# Fitting a nanobody to the aromatic face of a cold-shock protein

The surface this nanobody covers is a sheet of exposed aromatic side chains, bordered by loops carrying lysine and arginine. It belongs to a cold-shock protein from Pseudomonadota. Nothing here has been tested at the bench: structures and outcomes alike are computed predictions.

Target sequence: MSTGIVKWFNSTKGYGFIQPDDGSADVFLHISAVERAGMSNIGEGKKVSFDVERGRTGKTAAVNLTAL

Starting nanobody: QVQLVESGGGLVQAGGSLRLSCAVSGRTENIIYYGWFRQAPGKEREFVAGIYDIGGQTYVADSAKGRFTISRDNAKNSVYLQMDSLKPEDTALYYCAAIGPNGGPFGDEPEDYNYWGQGTQVTVSS

This is the structural model for those sequences.
Amino acid sequence: MSTGIVKWFNSTKGYGFIQPDDGSADVFLHISAVERAGMSNIGEGKKVSFDVERGRTGKTAAVNLTAL
Amino acid sequence: QVQLVESGGGLVQAGGSLRLSCAVSGRTENIIYYGWFRQAPGKEREFVAGIYDIGGQTYVADSAKGRFTISRDNAKNSVYLQMDSLKPEDTALYYCAAIGPNGGPFGDEPEDYNYWGQGTQVTVSS
């Protein structure tokens, strides 16, 4: 479980990034994770908790998102 | 609805450089991520480099780190792959690809991409 702040989210494009509180690299946030959390959008600066999924090349995406 | 046209391939000696271009046209407002893939004879397509449409964060495969650079020119709707220190094992058909709204989350696999170009051949002689 990680925490961070939504750096930006573009609902038209369907994605954005989270800036983790621990200073690690930005984590990709897809609109599907936002929708699973019961939201249709999420604003810049919103505090969130999430888990990190990691792709084969080291890219990361947020899952199990919760607004704090 | 989205067209991707690669150019810039050719024959080059080992140690040389090439710059591939991908001209992007059509309905591009929904594109999340652009990627370059390559396919050598008898091999599967493999990820080479990628860049997010917004924010410009880039990723480069380990086999190409330090040698290849992906970039984007928003004004020209183009994506570039600068390839330096080329090796014979870089010989392949290089594809530009793009992820739309229903694509995969990482862009690591060809199946994550919704749109593909026709490819441009890069041949590196020893």

Numbering runs sequentially along each chain, without an antibody scheme. The nanobody's CDR1 and CDR2 cover target Trp8, Lys13, Tyr15, Phe17 and Phe28, while CDR3 follows the target from Glu53 to Ala61. Each candidate is built on the best design so far and compared with it. Residues belong to the nanobody unless marked as the target's.

## CDR3 and its neighbours

The first candidate is p.Phe106Ile in CDR3, where the phenylalanine lies across target Glu53, Arg54, Gly55, Lys59, Thr60 and Ala61. It ranks higher and is carried forward. Ile106 touches only target Glu53 and Thr60 but keeps the backbone hydrogen bond to target Lys59, and Ile54 gains packing on target Tyr15. A compact side chain may let the loops settle more comfortably.

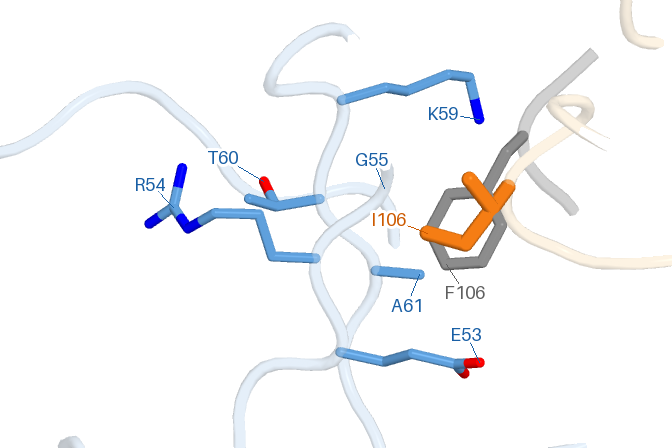
The p.Phe106Ile change beside target Glu53, Lys59 and Thr60, with the old side chain gray, the new one orange and target residues blue. These views use one predicted model apiece and draw its polar contacts as dashes; the text goes by what most predictions agree on, which may be fewer bonds.

Next come p.Ile32Leu, p.Ile54Leu and p.Ile106Leu. Ile32 in CDR1 rests on target Tyr15 and Phe28, Ile54 in CDR2 on target Trp8, Lys13 and Tyr15, and Ile106 on target Glu53 and Thr60. The result is a predicted loss, with no reliable binding arrangement. Leucine is just as hydrophobic but branches farther from the backbone, so shape may matter at one or more sites.

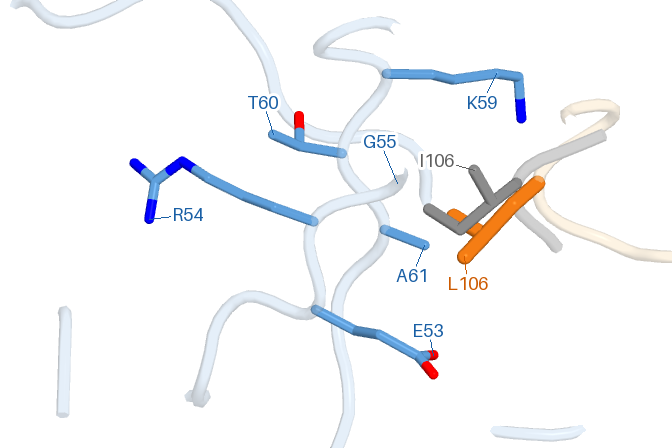
The p.Ile106Leu change near target Glu53, Lys59 and Thr60.

With p.Asp108Glu, the change falls on a CDR3 residue that touches target Gly55 and hydrogen-bonds with target Arg56. The ranking hardly moves, so Asp108 stays. Glutamate keeps those contacts and adds hydrogen bonds to target Thr57, perhaps offset by the cost of ordering a longer side chain.

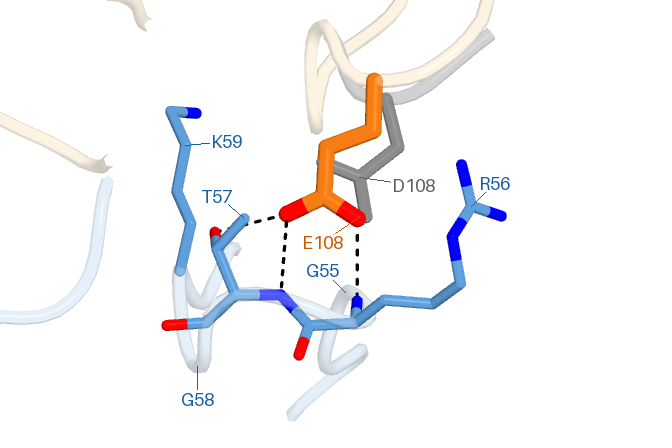
The p.Asp108Glu change beside target Gly55, Arg56 and Thr57.

Another candidate combines p.Thr28Val, p.Tyr59Lys and p.Ile106Phe. Thr28 in CDR1 grazes target Lys13, Tyr59 in CDR2 leans on target Lys59, and Ile106 meets target Glu53 and Thr60. It ranks far lower, and its placement is uncertain. Putting lysine against lysine could be repulsive, and the returning phenylalanine is also suspect.

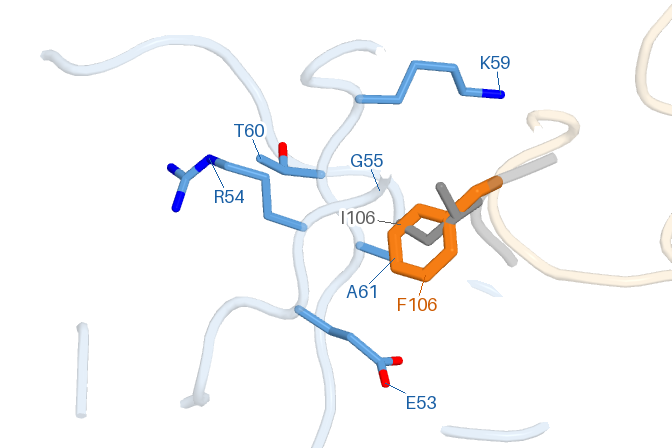
The p.Ile106Phe change near target Glu53, Gly55 and Thr60.

## The aromatic patch and its rim

The set p.Ile32Val, p.Tyr52Leu and p.Asp108Gly alters the contact with target Tyr15 and Phe28, the CDR2 tyrosine that covers target Phe17 and Phe28 and hydrogen-bonds to target Lys59, and the bonds to target Arg56. A large predicted loss follows, without a trustworthy complex. All three side chains shrink, which may remove too much contact at once.

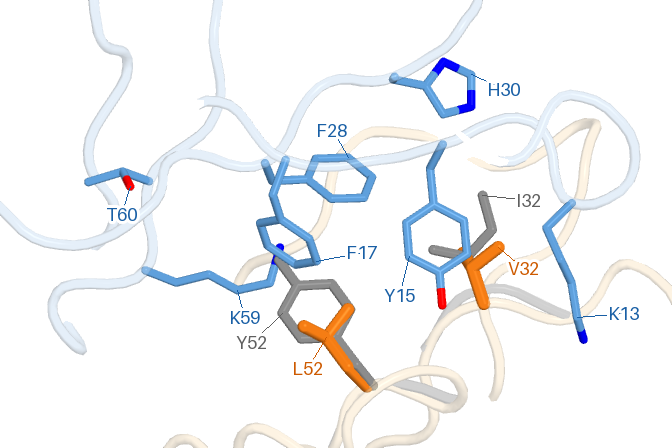
The p.Tyr52Leu and p.Ile32Val changes, laid onto the earlier design's pose near target Tyr15, Phe17 and Phe28.

In p.Ile32Gln, p.Pro101Phe and p.Asp108Asn, the same residues facing target Tyr15 and Arg56 are replaced, along with a CDR3 proline whose backbone bonds to target His30. This ranks far lower, and the model cannot place it with confidence. Losing the proline's rigidity or the negative charge are both plausible causes.

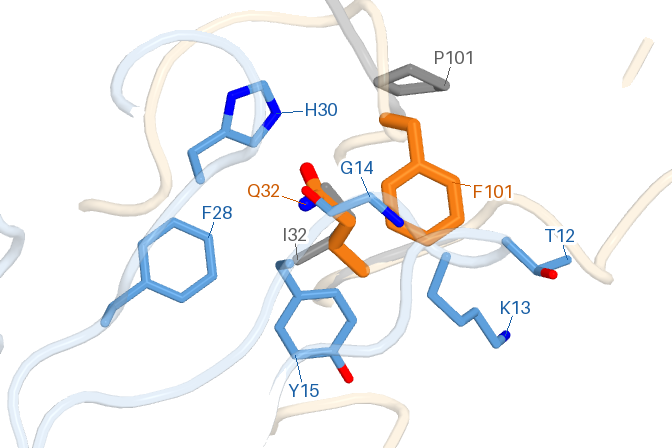
The p.Ile32Gln and p.Pro101Phe changes, overlaid on the earlier design's pose near target Tyr15, Phe28 and His30.

Then come p.Asn30Tyr, p.Ile32His and p.Pro105Leu. Asn30 in CDR1 brushes target Thr12 and Lys13, Ile32 sits on target Tyr15 and Phe28, and Pro105 in CDR3 touches target Phe28 and bonds through its backbone to target Lys59. The trio gives a predicted gain and is kept. Tyr30 rests on target Thr12, His32 retains both aromatic partners, and Leu105 reaches target His30 and Ala61 while keeping the backbone bond. Pro101 loses its hydrogen bond. Better surface coverage is a likely reason, though no single change can take the credit.

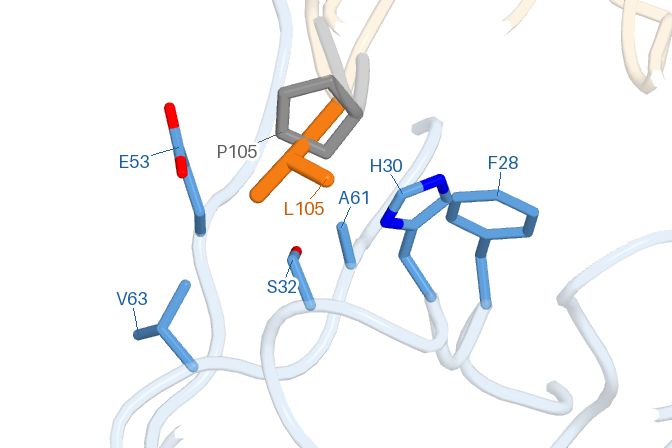
The p.Pro105Leu change among target Phe28, His30 and Ala61.

## The target's strands and the loop between them

On this new background, p.Ile106Phe alone replaces the contact with target Glu53 and Thr60. The predicted loss is large. The ring regains its broad footprint and Asp108 bonds to target Thr57, but Tyr52 loses its hydrogen bond to target Lys59. The bulk probably disturbs neighbouring interactions, so touching more residues need not mean fitting better.

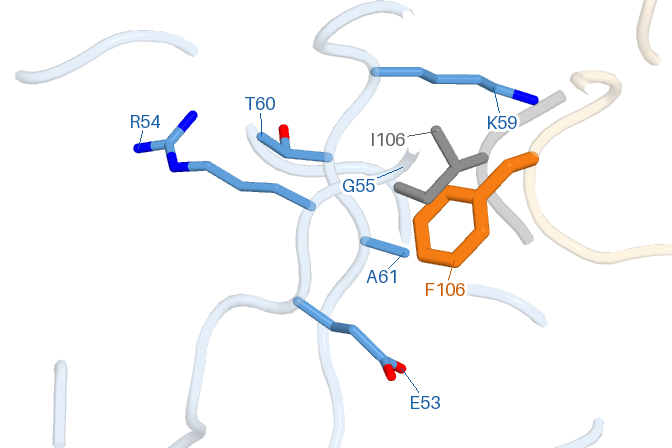
The p.Ile106Phe change against target Glu53, Arg54, Gly55 and Lys59.

The changes p.Tyr33Arg, p.Ile54Leu and p.Leu105Phe affect CDR1 packing on target Lys59, the isoleucine on target Trp8, Lys13 and Tyr15, and the leucine on target His30 and Ala61. The candidate ranks far lower, with no dependable pose. Arginine beside a target lysine may be repelled, and either hydrophobic replacement could fit poorly.

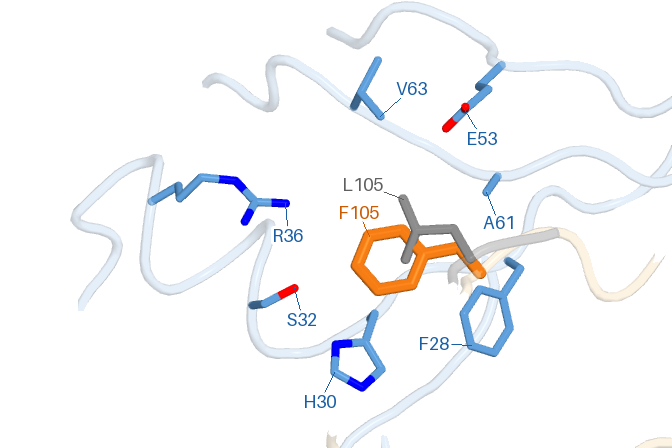
The p.Leu105Phe change near target Phe28, His30 and Ala61.

Next, p.Tyr33Thr, p.Ile54Lys and p.Ile106Met replace residues that pack on target Lys59, Trp8 and Glu53, respectively, among others. Again there is a large predicted loss. Thr33 scarcely reaches target Lys59, Lys54 stops packing on target Lys13 and Tyr15, and Met106 trades target Glu53 for Arg54 and Lys59. Tyr52 also loses its hydrogen bond. Thinner hydrophobic cover and an added positive charge probably contribute.

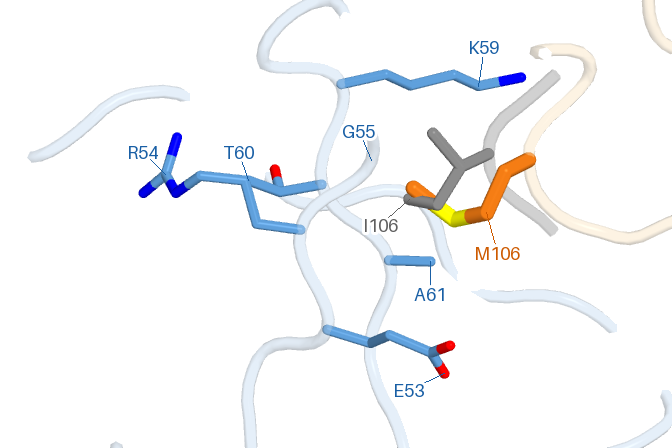
The p.Ile106Met change near target Arg54, Lys59 and Thr60.

A further candidate carries p.Ile54Pro, p.Tyr59Met and p.Ile106Phe. Besides its packing, Ile54 makes a backbone bond to target Tyr15; Tyr59 touches target Lys59, and Ile106 target Glu53 and Thr60. It ranks far lower, and the nanobody shifts. Pro54, which has no amide hydrogen, loses that bond and rests on target Trp8 and Phe17, while Met59 moves to target Gly58. The Asp53 salt bridge to target Lys13 goes, as do the bonds from positions 52 and 106 to target Lys59. New hydrogen bonds elsewhere apparently fail to compensate, and Phe106 is already unfavourable alone.

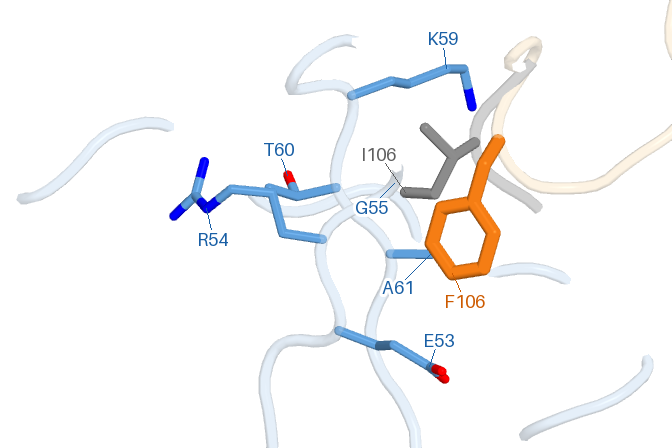
The p.Ile106Phe change beside target Glu53, Arg54, Thr60 and Ala61.

## Around the target's lysines

Consider p.Tyr30Arg, p.Tyr52Asp and p.Tyr59Phe. These tyrosines contact, in turn, target Thr12, the target's Phe17, Phe28 and Lys59 cluster, and target Lys59. The combination ranks lower. Arg30 lies on target Lys13 and Phe59 on target Gly58 and Lys59, but Asp52 only skims target Phe17. Glu29 and Ile106 lose backbone bonds. A small charged group is probably a poor cover for aromatic rings.

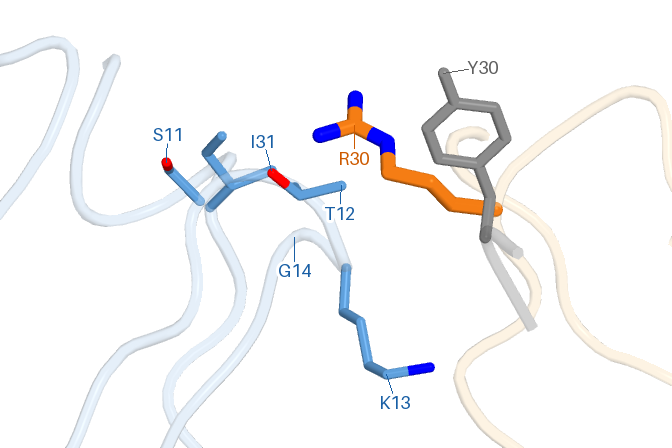
The p.Tyr30Arg change beside target Thr12 and Lys13.

The trio p.Glu29Lys, p.Tyr52Leu and p.Ile54Val alters a CDR1 residue whose backbone bonds to target Lys13, plus the CDR2 pair covering target Trp8, Tyr15, Phe17 and Phe28. It ranks about level and is not kept. Lys29 retains the bond and adds target Thr12, Leu52 holds only target Phe17, and Val54 keeps target Trp8 and Tyr15. Asp53 gains a bond to target Tyr15 as Ile106 loses its own to target Lys59. Smaller hydrophobic residues seem tolerable in this combination.

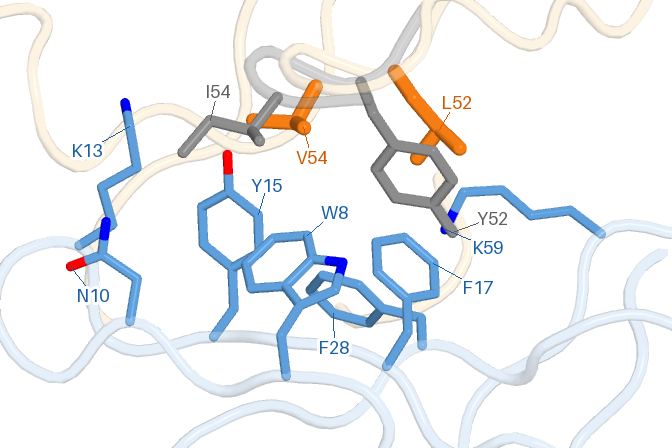
The p.Ile54Val and p.Tyr52Leu changes over target Trp8, Tyr15 and Phe17.

With p.Tyr33Asn, p.Tyr59Ile and p.Asp108Ile, both rings on target Lys59 are replaced, as is the aspartate bonded to target Arg56. The outcome is a large predicted loss and an unresolved binding mode. The candidate may give up too much packing and polar complementarity together.

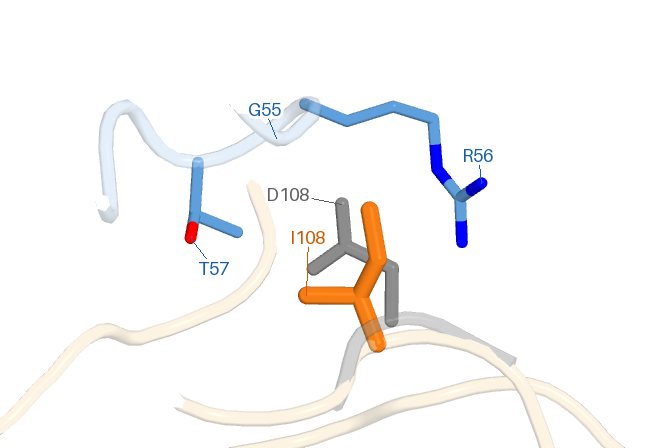
The p.Asp108Ile change, placed on the earlier design's pose near target Gly55, Arg56 and Thr57.

Next are p.Asp53Ile, p.Tyr59Ser and p.Asp108Arg, at the CDR2 salt bridge to target Lys13, a ring on target Lys59, and the bonds to target Arg56. This ranks far lower, with no convincing docked structure. Removing two acids and adding an arginine likely clashes with the positive rim.

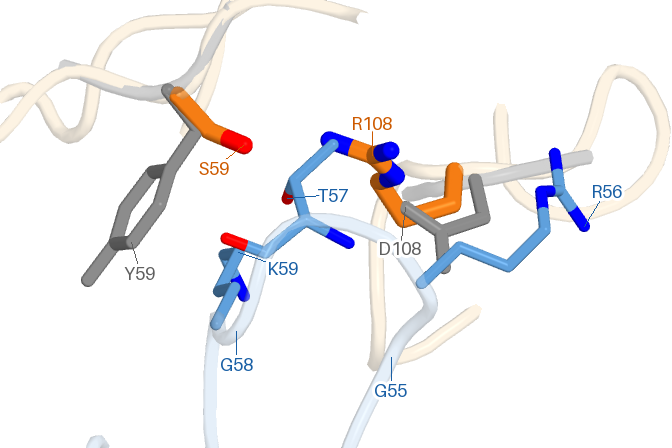
The p.Asp108Arg and p.Tyr59Ser changes, superimposed on the earlier design's pose near target Arg56, Thr57 and Lys59.

Another set is p.Glu29Asn, p.Tyr30Arg and p.Tyr59Phe, where the old residues bond to target Lys13, rest on target Thr12 and lean on target Lys59, respectively. It ranks higher and is kept. Asn29 makes only glancing contact, but Arg30 hydrogen-bonds to the backbone of target Thr12 and Lys13, and Phe59 covers target Gly58 and Lys59. Asp53 gains a bond to target Tyr15 while Ile54 loses one. Arg30 and Phe59 also appeared in the lower-ranking Asp52 candidate, which suggests Asp52 was the problem there, although Asn29 may help here.

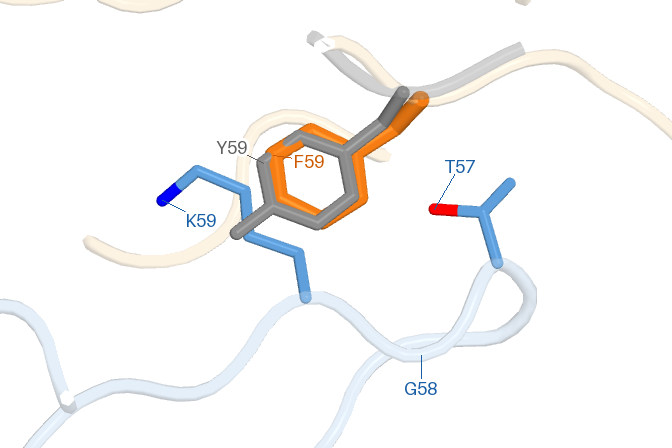
The p.Tyr59Phe change beside target Thr57, Gly58 and Lys59.

## What this surface asks of a binder

That candidate is the best overall. It ranks far higher than the start and has a confidently predicted interface, carrying p.Glu29Asn, p.Asn30Arg, p.Ile32His, p.Tyr59Phe, p.Pro105Leu and p.Phe106Ile.

Final nanobody: QVQLVESGGGLVQAGGSLRLSCAVSGRTNRIHYYGWFRQAPGKEREFVAGIYDIGGQTFVADSAKGRFTISRDNAKNSVYLQMDSLKPEDTALYYCAAIGPNGGLIGDEPEDYNYWGQGTQVTVSS

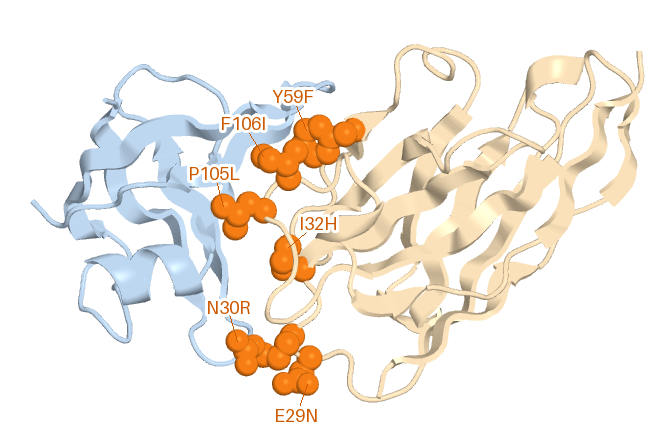
The whole final complex, with the target pale blue, the nanobody pale orange and side chains that differ from the start as orange spheres.

The predictions favor rings or hydrophobic side chains over the target's aromatic patch, supplied by His32, Tyr52 and Ile54, and aromatic residues at 33 and 59 against target Lys59. In CDR3, they favor leucine at 105 and compact isoleucine at 106, the best-isolated preference. The designs that rank well keep acids at 53, 108 and 109 facing target Lys13 and Arg56, while arginine at 30 can bond to the target's backbone.

Avoid phenylalanine at 106. On weaker evidence, from combined changes, also avoid charged residues over the aromatic patch, positive side chains facing target Arg56 or Lys59, and stripping away several anchoring contacts at once.